The target was acyl carrier protein from Sphingomonadales, and the sequence used may be one domain of it.

Target sequence: MTDIEQRVLALFHELFQDQGIELNADFYDLGGDSNMAVTFGLMLEDEFRIEIPLDLLEEVTSAAGLAAWIADMKGGQCAA

Starting nanobody, numbered sequentially from its first residue: EVQLVESGGGLVQAGGSLRLSCVASGITSDRFVIAWYRQPPGNERDWVATIGSGRSGYADSVKGRFTVSRDNAKNTLYLQMNSLEPEDTATYYCWDVYRNIWGQGTLVTVSS

Everything told here about structure and binding was computed; none of it was measured in an assay.

The first candidate carried two mutations in the second binding loop, CDR2: S53R and G54R. In the starting nanobody, Ser53 hydrogen-bonded to the target's Asp46, while Gly54 only grazed the target's Glu45. The pair was likely an improvement, by a plain margin, and both mutations were carried forward. Arg53 formed a salt bridge with Asp46 and packed against the target's Arg49, despite the like charge there; Arg54 still made only slight contact with Glu45. Two positive charges probably suited this acidic patch, though the candidate could not say which mattered more.

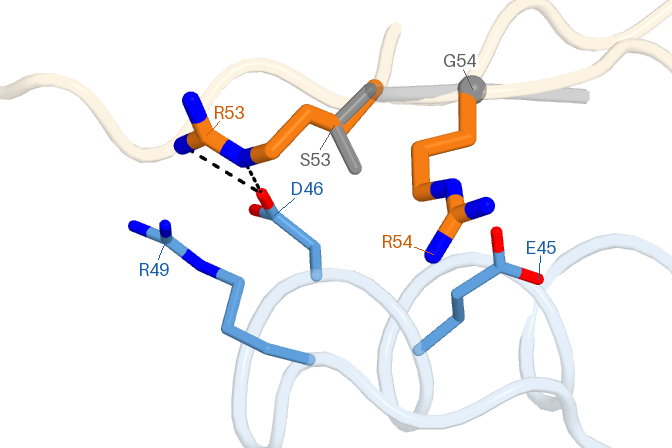
S53R and G54R near target residues Glu45, Asp46 and Arg49, with the old side chains in gray, the new ones in orange and the target's residues in blue. Only one of the repeated predictions is pictured each time, with dashes for its possible hydrogen bonds; some don't hold up in repeat predictions, and the text doesn't count them.

The next candidate combined R31H and V33M in CDR1 with V97T in CDR3. In the current lead, Arg31 held a salt bridge with the target's Glu14, Val33 packed on Leu42, Met43 and Asp46, and Val97 packed on Leu15 and Met43. Per the model, the trio probably impaired recognition of the target, and badly, so the lead stood. His31 only brushed Asp46, Met33 kept its predecessor's contacts, and Thr97 lost Leu15. The missing salt bridge and the more polar residue 97 may both have contributed; the candidate did not separate them.

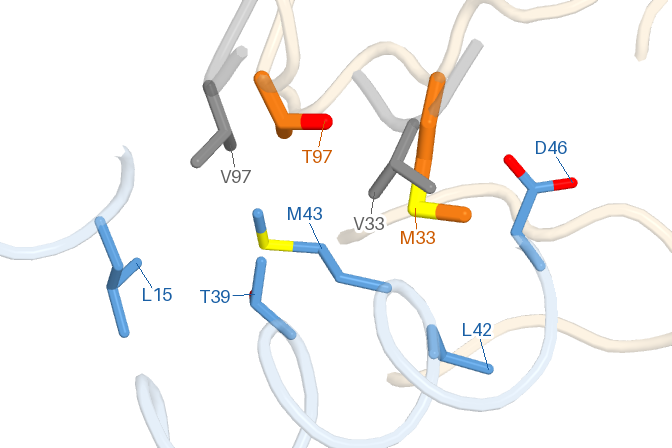
V33M and V97T near target residues Leu15, Thr39, Leu42, Met43 and Asp46.

Then came F32Y in CDR1, R53Y in CDR2 and Y98W in CDR3. Phe32 hydrogen-bonded to the target's Asp46 through its backbone, Arg53 paired with the same aspartate, and Tyr98 packed on Leu11 and Met43 while hydrogen-bonding to Asp46. The binder with all three was predicted to be a weaker hit than the running best, and it was dropped. Tyr32 kept the backbone bond, Tyr53 packed on Asp46 and Arg49 without a salt bridge, and Trp98 reached further, to Glu47. Elsewhere, Arg31 exchanged Glu14 for Glu47, and Asn100 lost its packing on Gln17. The bulkier tryptophan may have disturbed these neighbors.

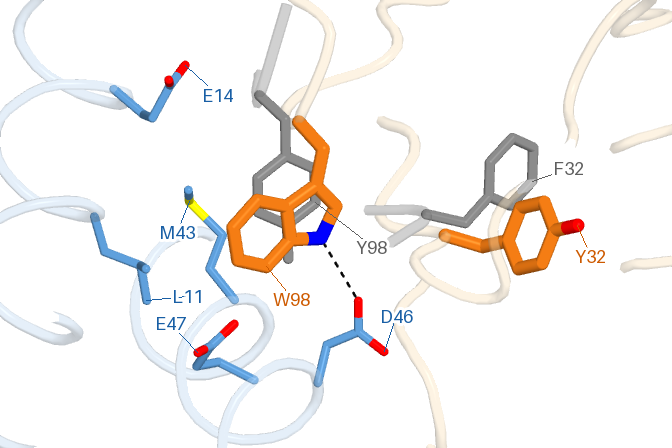
Y98W and F32Y near target residues Leu11, Glu14, Met43, Asp46 and Glu47.

Two CDR2 mutations followed, R55L and G57A. Arg55 was heavily engaged: it made salt bridges with the target's Glu45 and Glu51, hydrogen-bonded to the backbone of Ile52 and packed on Leu42. Gly57 merely grazed Val38 and Leu42. After R55L and G57A, the binder was expected to show a large loss in affinity relative to the running best, which was kept. Leu55 had only faint contact with Leu42 and Glu45, and Ala57 added nothing substantial. The likeliest reason was that leucine, being uncharged, could not replace arginine's bonds to the two glutamates.

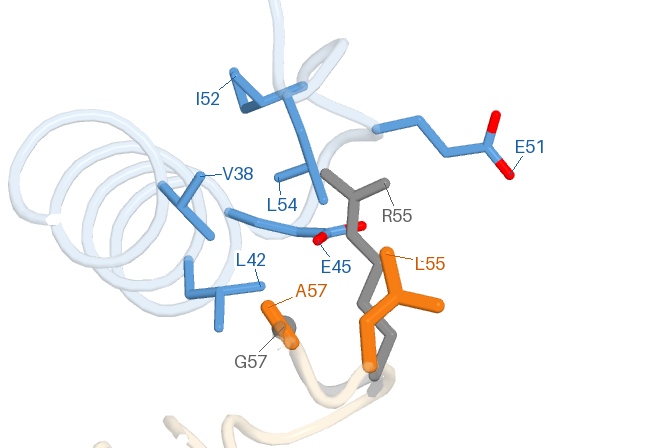
R55L and G57A near target residues Val38, Leu42, Glu45, Glu51, Ile52 and Leu54.

A single mutation, R53E, came next, reversing the charge at a CDR2 position where arginine paired with the target's Asp46 and lay close to its Arg49. R53E was likely a setback, and the current lead did not change. Glu53 did form a salt bridge with Arg49, but it also sat near Asp46, negative beside negative. That repulsion probably outweighed the new pairing. Phe32's backbone bond to Asp46 disappeared as well.

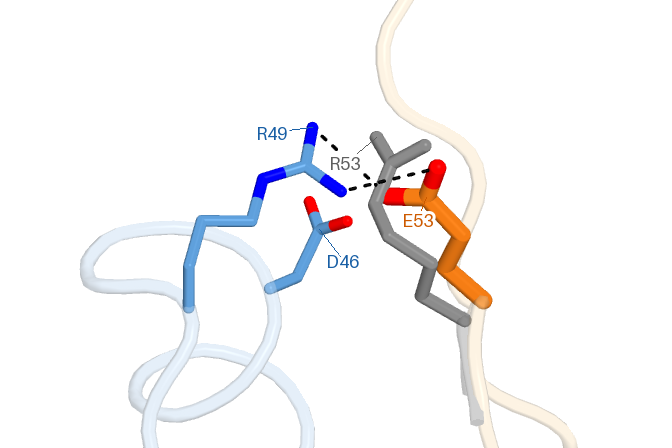
R53E near target residues Asp46 and Arg49.

Another single mutation, V97P, fell in CDR3, where Val97 packed on the target's Leu15 and Met43. Per the model, V97P probably enhanced recognition of the target, a plain gain, and the proline was carried forward. Pro97 kept Met43 and packed on Thr39 instead of Leu15. Several contacts vanished elsewhere, including Tyr98's hydrogen bond to Asp46, so the contacts did not explain the gain. They showed only that another nonpolar residue fitted here.

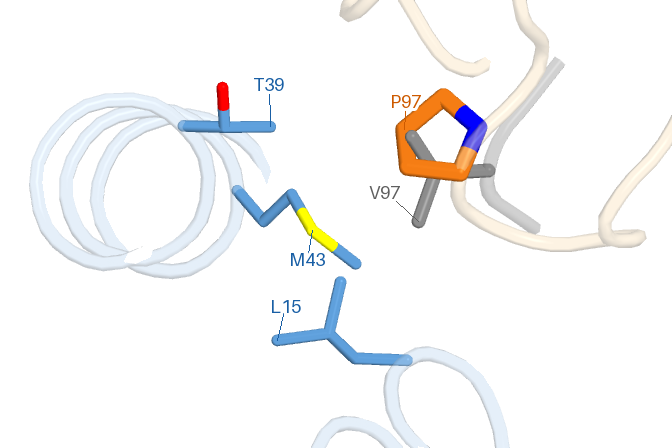
V97P near target residues Leu15, Thr39 and Met43.

The following candidate joined G52S and R54Y in CDR2 to Y98W in CDR3. Gly52 hardly met the target's Leu42, Arg54 packed on Glu45, and Tyr98 packed on Leu11 and Met43. The binder with these three was predicted to be a far weaker hit than the running best, and none was kept. Ser52 packed on Leu42, Tyr54 stayed on Glu45, and Trp98 gained Glu47 and a hydrogen bond to Asp46. As with the earlier tryptophan, Arg31 left Glu14 for Glu47 and Asn100 let go of Gln17. Added contacts evidently did not guarantee a better prediction, and the larger ring may again have upset its surroundings.

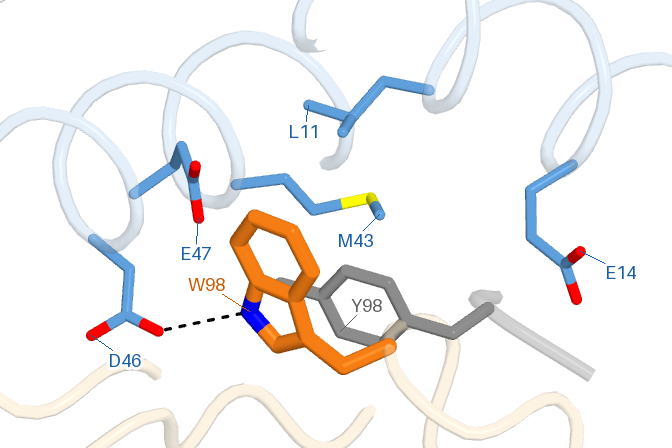
Y98W near target residues Leu11, Glu14, Met43, Asp46 and Glu47.

Next, I34M in CDR1 was combined with S56A and G57I in CDR2. Ile34 had no steady contact with the target, Ser56 just touched Leu42, and Gly57 lightly met Val38 and Leu42. After these mutations, the binder was expected to show a plain gain in affinity over the running best, and all three were carried forward. Ile57 packed on Val38, Leu42 and Leu54, whereas Met34 and Ala56 made no steady contact. A large nonpolar side chain on a nonpolar patch was the probable source of the gain, although the mutations were not tested apart.

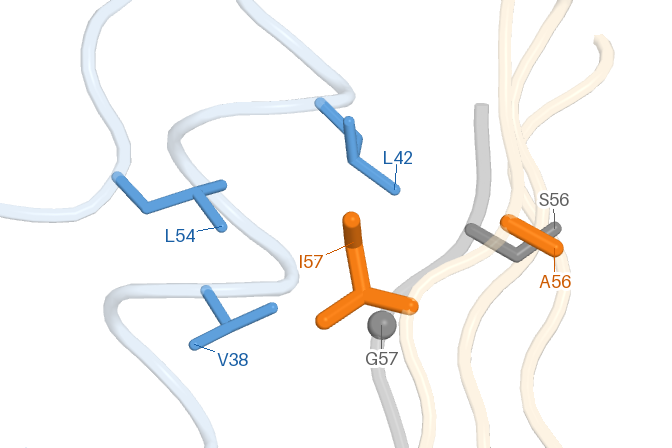
G57I and S56A near target residues Val38, Leu42 and Leu54.

Three neighboring CDR3 residues then changed together: Y98V, R99N and N100L. Tyr98 packed on the target's Leu11 and Met43, Arg99 made slight contact with Gln17, and Asn100 packed on Gln17. The trio was likely a severe setback, and the lead stood. Val98 had only weak contact with Glu14, Gln17 and Met43, Asn99 had no steady contact, and Leu100 still packed on Gln17. The loss of tyrosine's broad aromatic ring was a plausible cause, but this candidate could not isolate it.

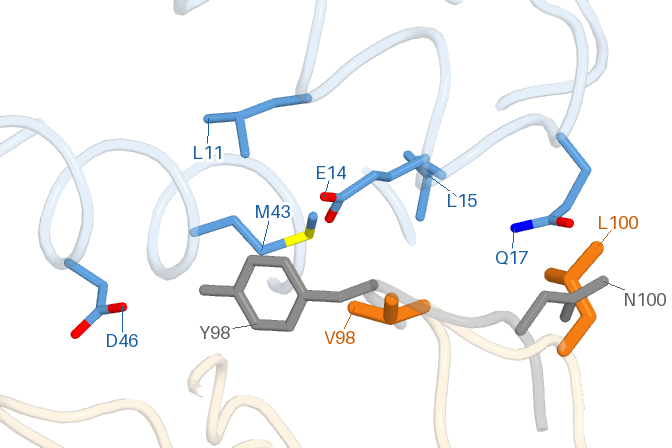
Y98V and N100L near target residues Leu11, Glu14, Leu15, Gln17, Met43 and Asp46.

P97K tested CDR3 position 97 alone, where proline packed on the target's Thr39 and Met43. Per the model, P97K probably impaired recognition of the target severely, and proline was retained. Lys97 kept both contacts and added Leu15, but Thr50 in CDR2 lost its hydrogen bond to Thr39 and its packing there, and Arg55 came away from Leu42. A long, charged side chain probably fitted poorly in this largely nonpolar spot.

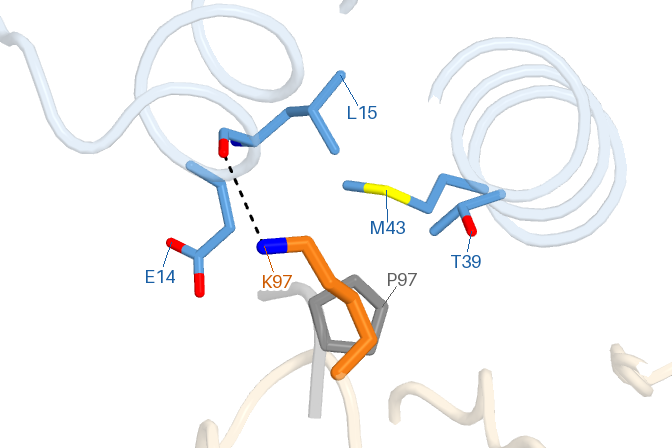
P97K near target residues Glu14, Leu15, Thr39 and Met43.

Y98V returned by itself, replacing the CDR3 tyrosine that packed on the target's Leu11 and Met43. The binder with Y98V was predicted to be a much weaker hit than the running best, so Tyr98 stayed. Val98 only skimmed Glu14 and Met43, and a new salt bridge from Arg31 to Glu47 did not make up for it. With nothing else altered, the loss could be assigned to this position: valine was probably too small to cover what the aromatic ring had covered.

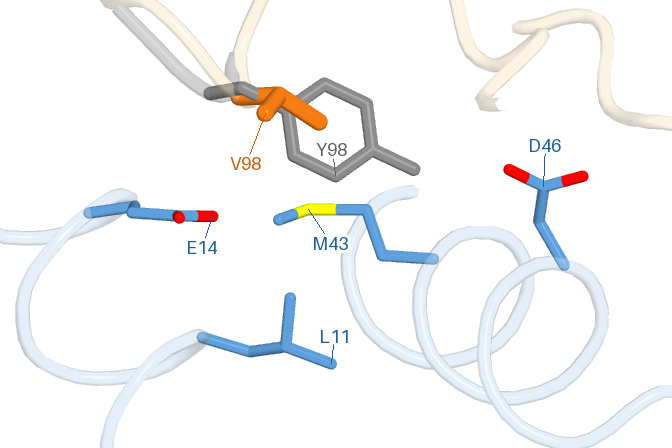
Y98V near target residues Leu11, Glu14, Met43 and Asp46.

The next candidate paired R53W in CDR2 with W95S in CDR3. Arg53 formed its salt bridge with the target's Asp46 and packed on Arg49, while Trp95 packed on Leu15 and Thr39. After R53W and W95S, the binder was expected to show a loss in affinity relative to the running best, and neither mutation was kept. Trp53 packed on Asp46 and Arg49, but Ser95 had no steady contact. Small, polar serine probably left the tryptophan's nonpolar contact unfilled, though the two changes were not separated.

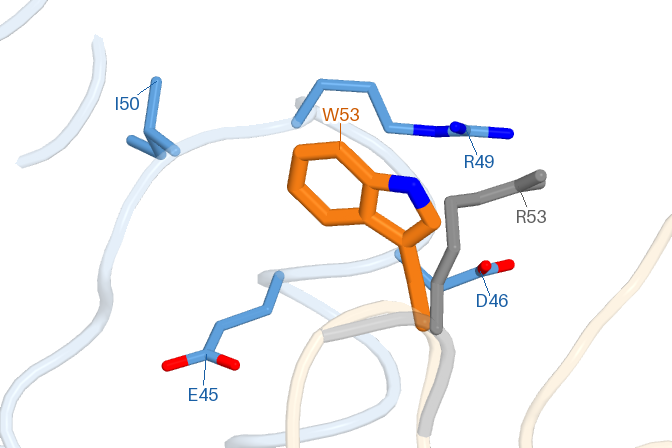
R53W near target residues Glu45, Asp46, Arg49 and Ile50.

R54S and R55Y altered adjacent CDR2 arginines. In the current lead, Arg54 formed a salt bridge with the target's Glu51; Arg55 formed one with Glu45, hydrogen-bonded to the backbone of Ile52 and packed on Leu42 and Leu54. The pair was likely a setback, and both arginines remained. Ser54 lost steady contact altogether, while Tyr55 packed on Leu42 and Glu45 and hydrogen-bonded to Glu45. The probable reason was the loss of two positive charges facing glutamates.

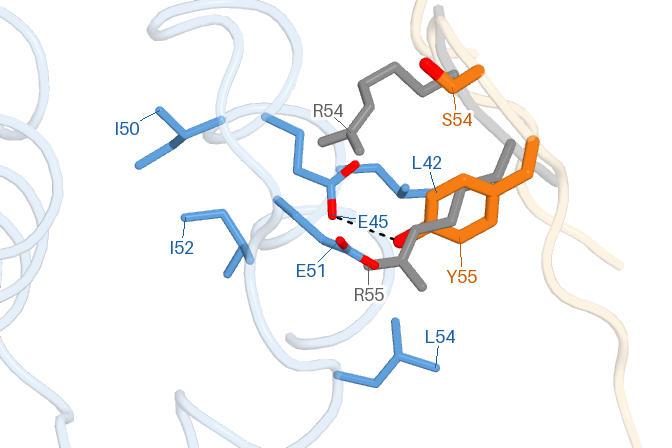
R55Y and R54S near target residues Leu42, Glu45, Ile50, Glu51, Ile52 and Leu54.

R54K in CDR2 was then combined with R99G in CDR3. Arg54 held its salt bridge with the target's Glu51, and Arg99 scarcely met Gln17. Per the model, the pair probably left recognition of the target intact; without a gain, the lead was not replaced. Lys54 touched Glu45, Arg49, Ile50 and Glu51 only lightly, and Gly99 was as marginal as its predecessor. The salt bridge at position 54 therefore seemed dispensable, at least in this pairing.

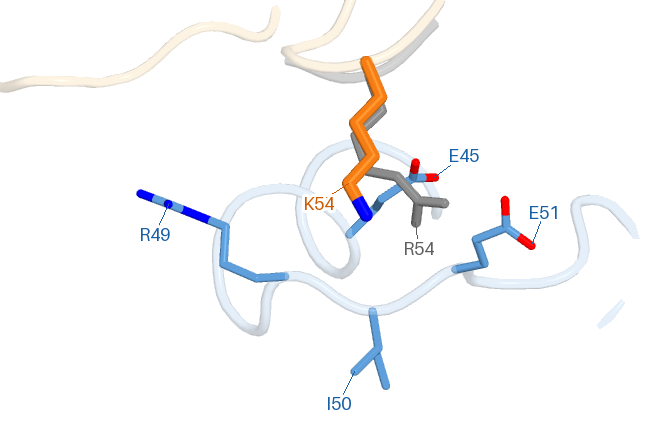
R54K near target residues Glu45, Arg49, Ile50 and Glu51.

Three mutations came next: D30G and F32W in CDR1, and R54Y in CDR2. By this stage Asp30 had no steady contact with the target, Phe32 only grazed Asp46, and Arg54 was paired with Glu51. The binder with all three was predicted to be a comparable hit to the running best, which kept its place. Trp32 packed on Asp46 and hydrogen-bonded to it through its backbone, and Tyr54 packed on Glu45 and Arg49. These new contacts may have offset the lost salt bridge.

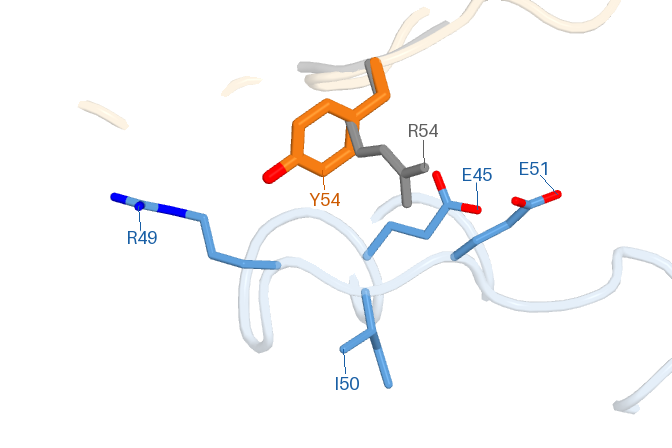
R54Y near target residues Glu45, Arg49, Ile50 and Glu51.

D30S in CDR1, R55L in CDR2 and N100T in CDR3 formed the following candidate. Asp30 was idle, Arg55 had its salt bridge with the target's Glu45 and its bond to the backbone of Ile52, and Asn100 packed on Gln17. After these mutations, the binder was expected to show a loss in affinity relative to the running best, and it was set aside. Thr100 gained hydrogen bonds to the backbones of Glu14 and Leu15, and Ser30 brushed Asp46, but Leu55 barely met Leu42. Losing arginine's charge was again the likeliest cause, though not an isolated one.

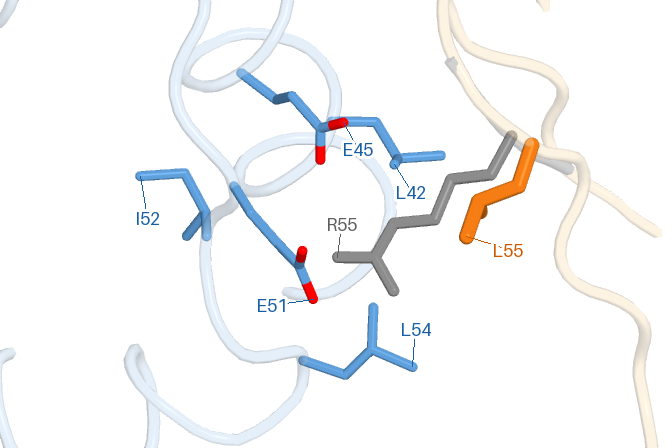
R55L near target residues Leu42, Glu45, Glu51, Ile52 and Leu54.

R54H in CDR2 was next joined to Y98W in CDR3. Arg54 paired with the target's Glu51, and Tyr98 packed on Leu11 and Met43. The pair was likely a severe setback, and the lead was unchanged. His54 had no steady contact; Trp98 kept the tyrosine's contacts and added Asp46, while Arg31 again moved from Glu14 to Glu47. Since other replacements at position 54 had been tolerated, the oversized ring at 98 was the more probable culprit.

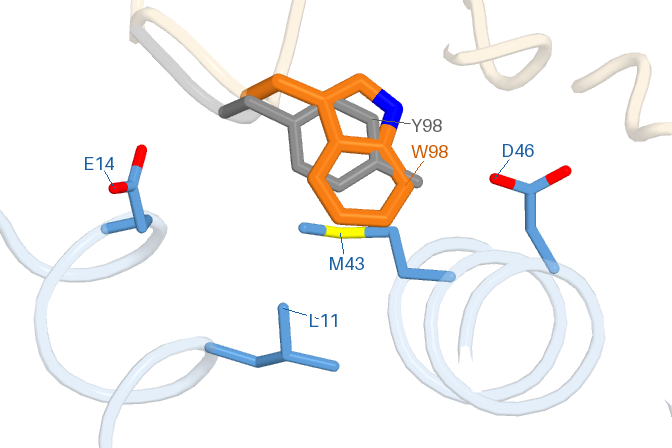
Y98W near target residues Leu11, Glu14, Met43 and Asp46.

R31K in CDR1 and R53L in CDR2 were tried together. Arg31 held a salt bridge with the target's Glu14, and Arg53 held one with Asp46. Per the model, the pair probably left recognition of the target intact, and the current lead was retained. Lys31 preserved the salt bridge to Glu14, as its like charge would allow. Leu53 gave up the one to Asp46 but hydrogen-bonded to that residue through its backbone, so a positive charge at 53 appeared helpful rather than essential.

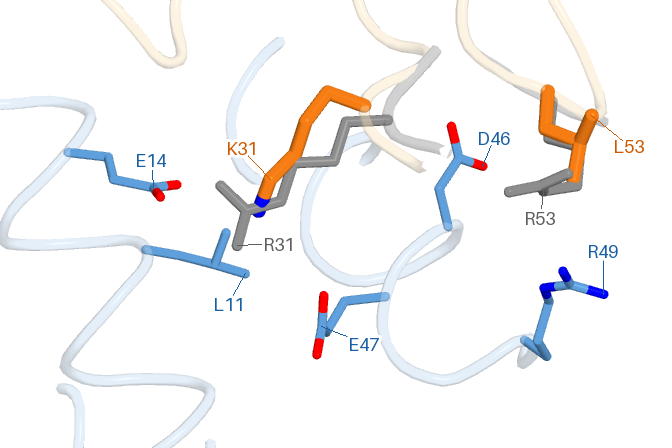
R53L and R31K near target residues Leu11, Glu14, Asp46, Glu47 and Arg49.

G52L, alone, put a large side chain at a CDR2 glycine that hardly touched the target's Leu42. The binder with G52L was predicted to be a far weaker hit than the running best, and the glycine stayed. Leu52 packed on Leu42, Glu45 and Asp46, yet Arg55 lost its hydrogen bond to the backbone of Ile52 and its packing on Leu54. The added bulk probably pushed its neighbors out of place.

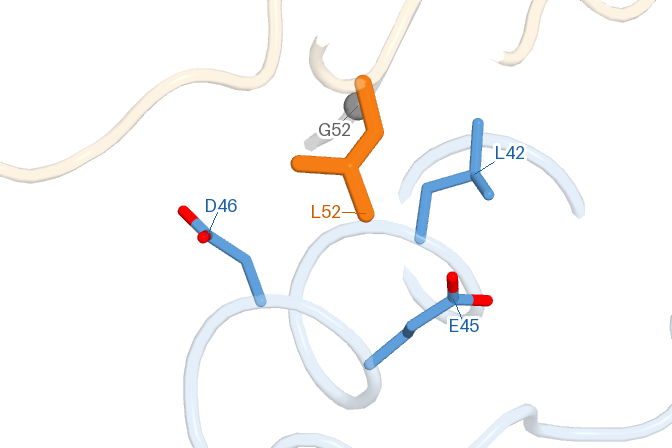
G52L near target residues Leu42, Glu45 and Asp46.

The best design overall was therefore the one that had gathered S53R, G54R, V97P, I34M, S56A and G57I, and it was predicted to be far better than the starting nanobody.

Final design: EVQLVESGGGLVQAGGSLRLSCVASGITSDRFVMAWYRQPPGNERDWVATIGRRRAIYADSVKGRFTVSRDNAKNTLYLQMNSLEPEDTATYYCWDPYRNIWGQGTLVTVSS

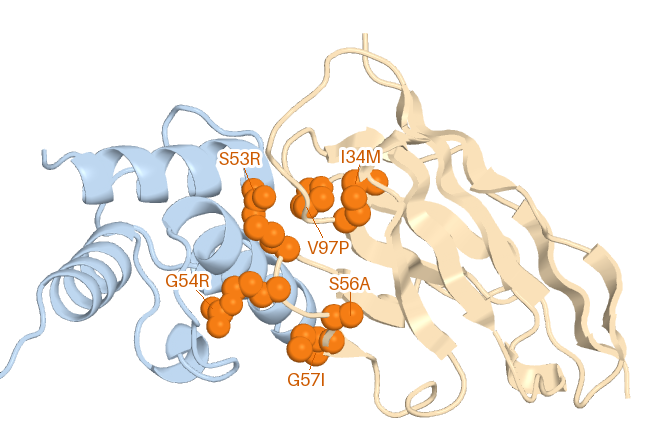
The whole final complex, with the target in pale blue, the binder in pale orange and the side chains that differ from the start shown as orange spheres.

What this target wants, as far as the predictions go, is a nonpolar center ringed by positive charge. Tyr98 is the clearest requirement: valine alone cost a great deal, and every candidate with tryptophan fell behind, though always in company. The predictions favor an aromatic ring of tyrosine's size against the target's Leu11 and Met43. Position 97 favors a nonpolar residue, best as proline; lysine alone was strongly disfavored, and threonine failed within a group. Isoleucine at 57 appears to suit Val38, Leu42 and Leu54, and Trp95 appears worth keeping against Leu15 and Thr39, but neither was tested alone.

Around that center, the target's acidic residues favor arginine at 55, where leucine and tyrosine both accompanied losses, and a positive side chain at 31, where lysine served in a candidate that held level. Position 53 accepts arginine and perhaps leucine, but not glutamate, which sits too near Asp46. Position 54 is more forgiving, since lysine and tyrosine each appeared in candidates that matched the lead.

The predictions advise against negative charge beside Asp46, lysine at 97 and bulk at Gly52. They also caution against counting contacts: several candidates gained some and still fell behind, often as established neighbors lost theirs.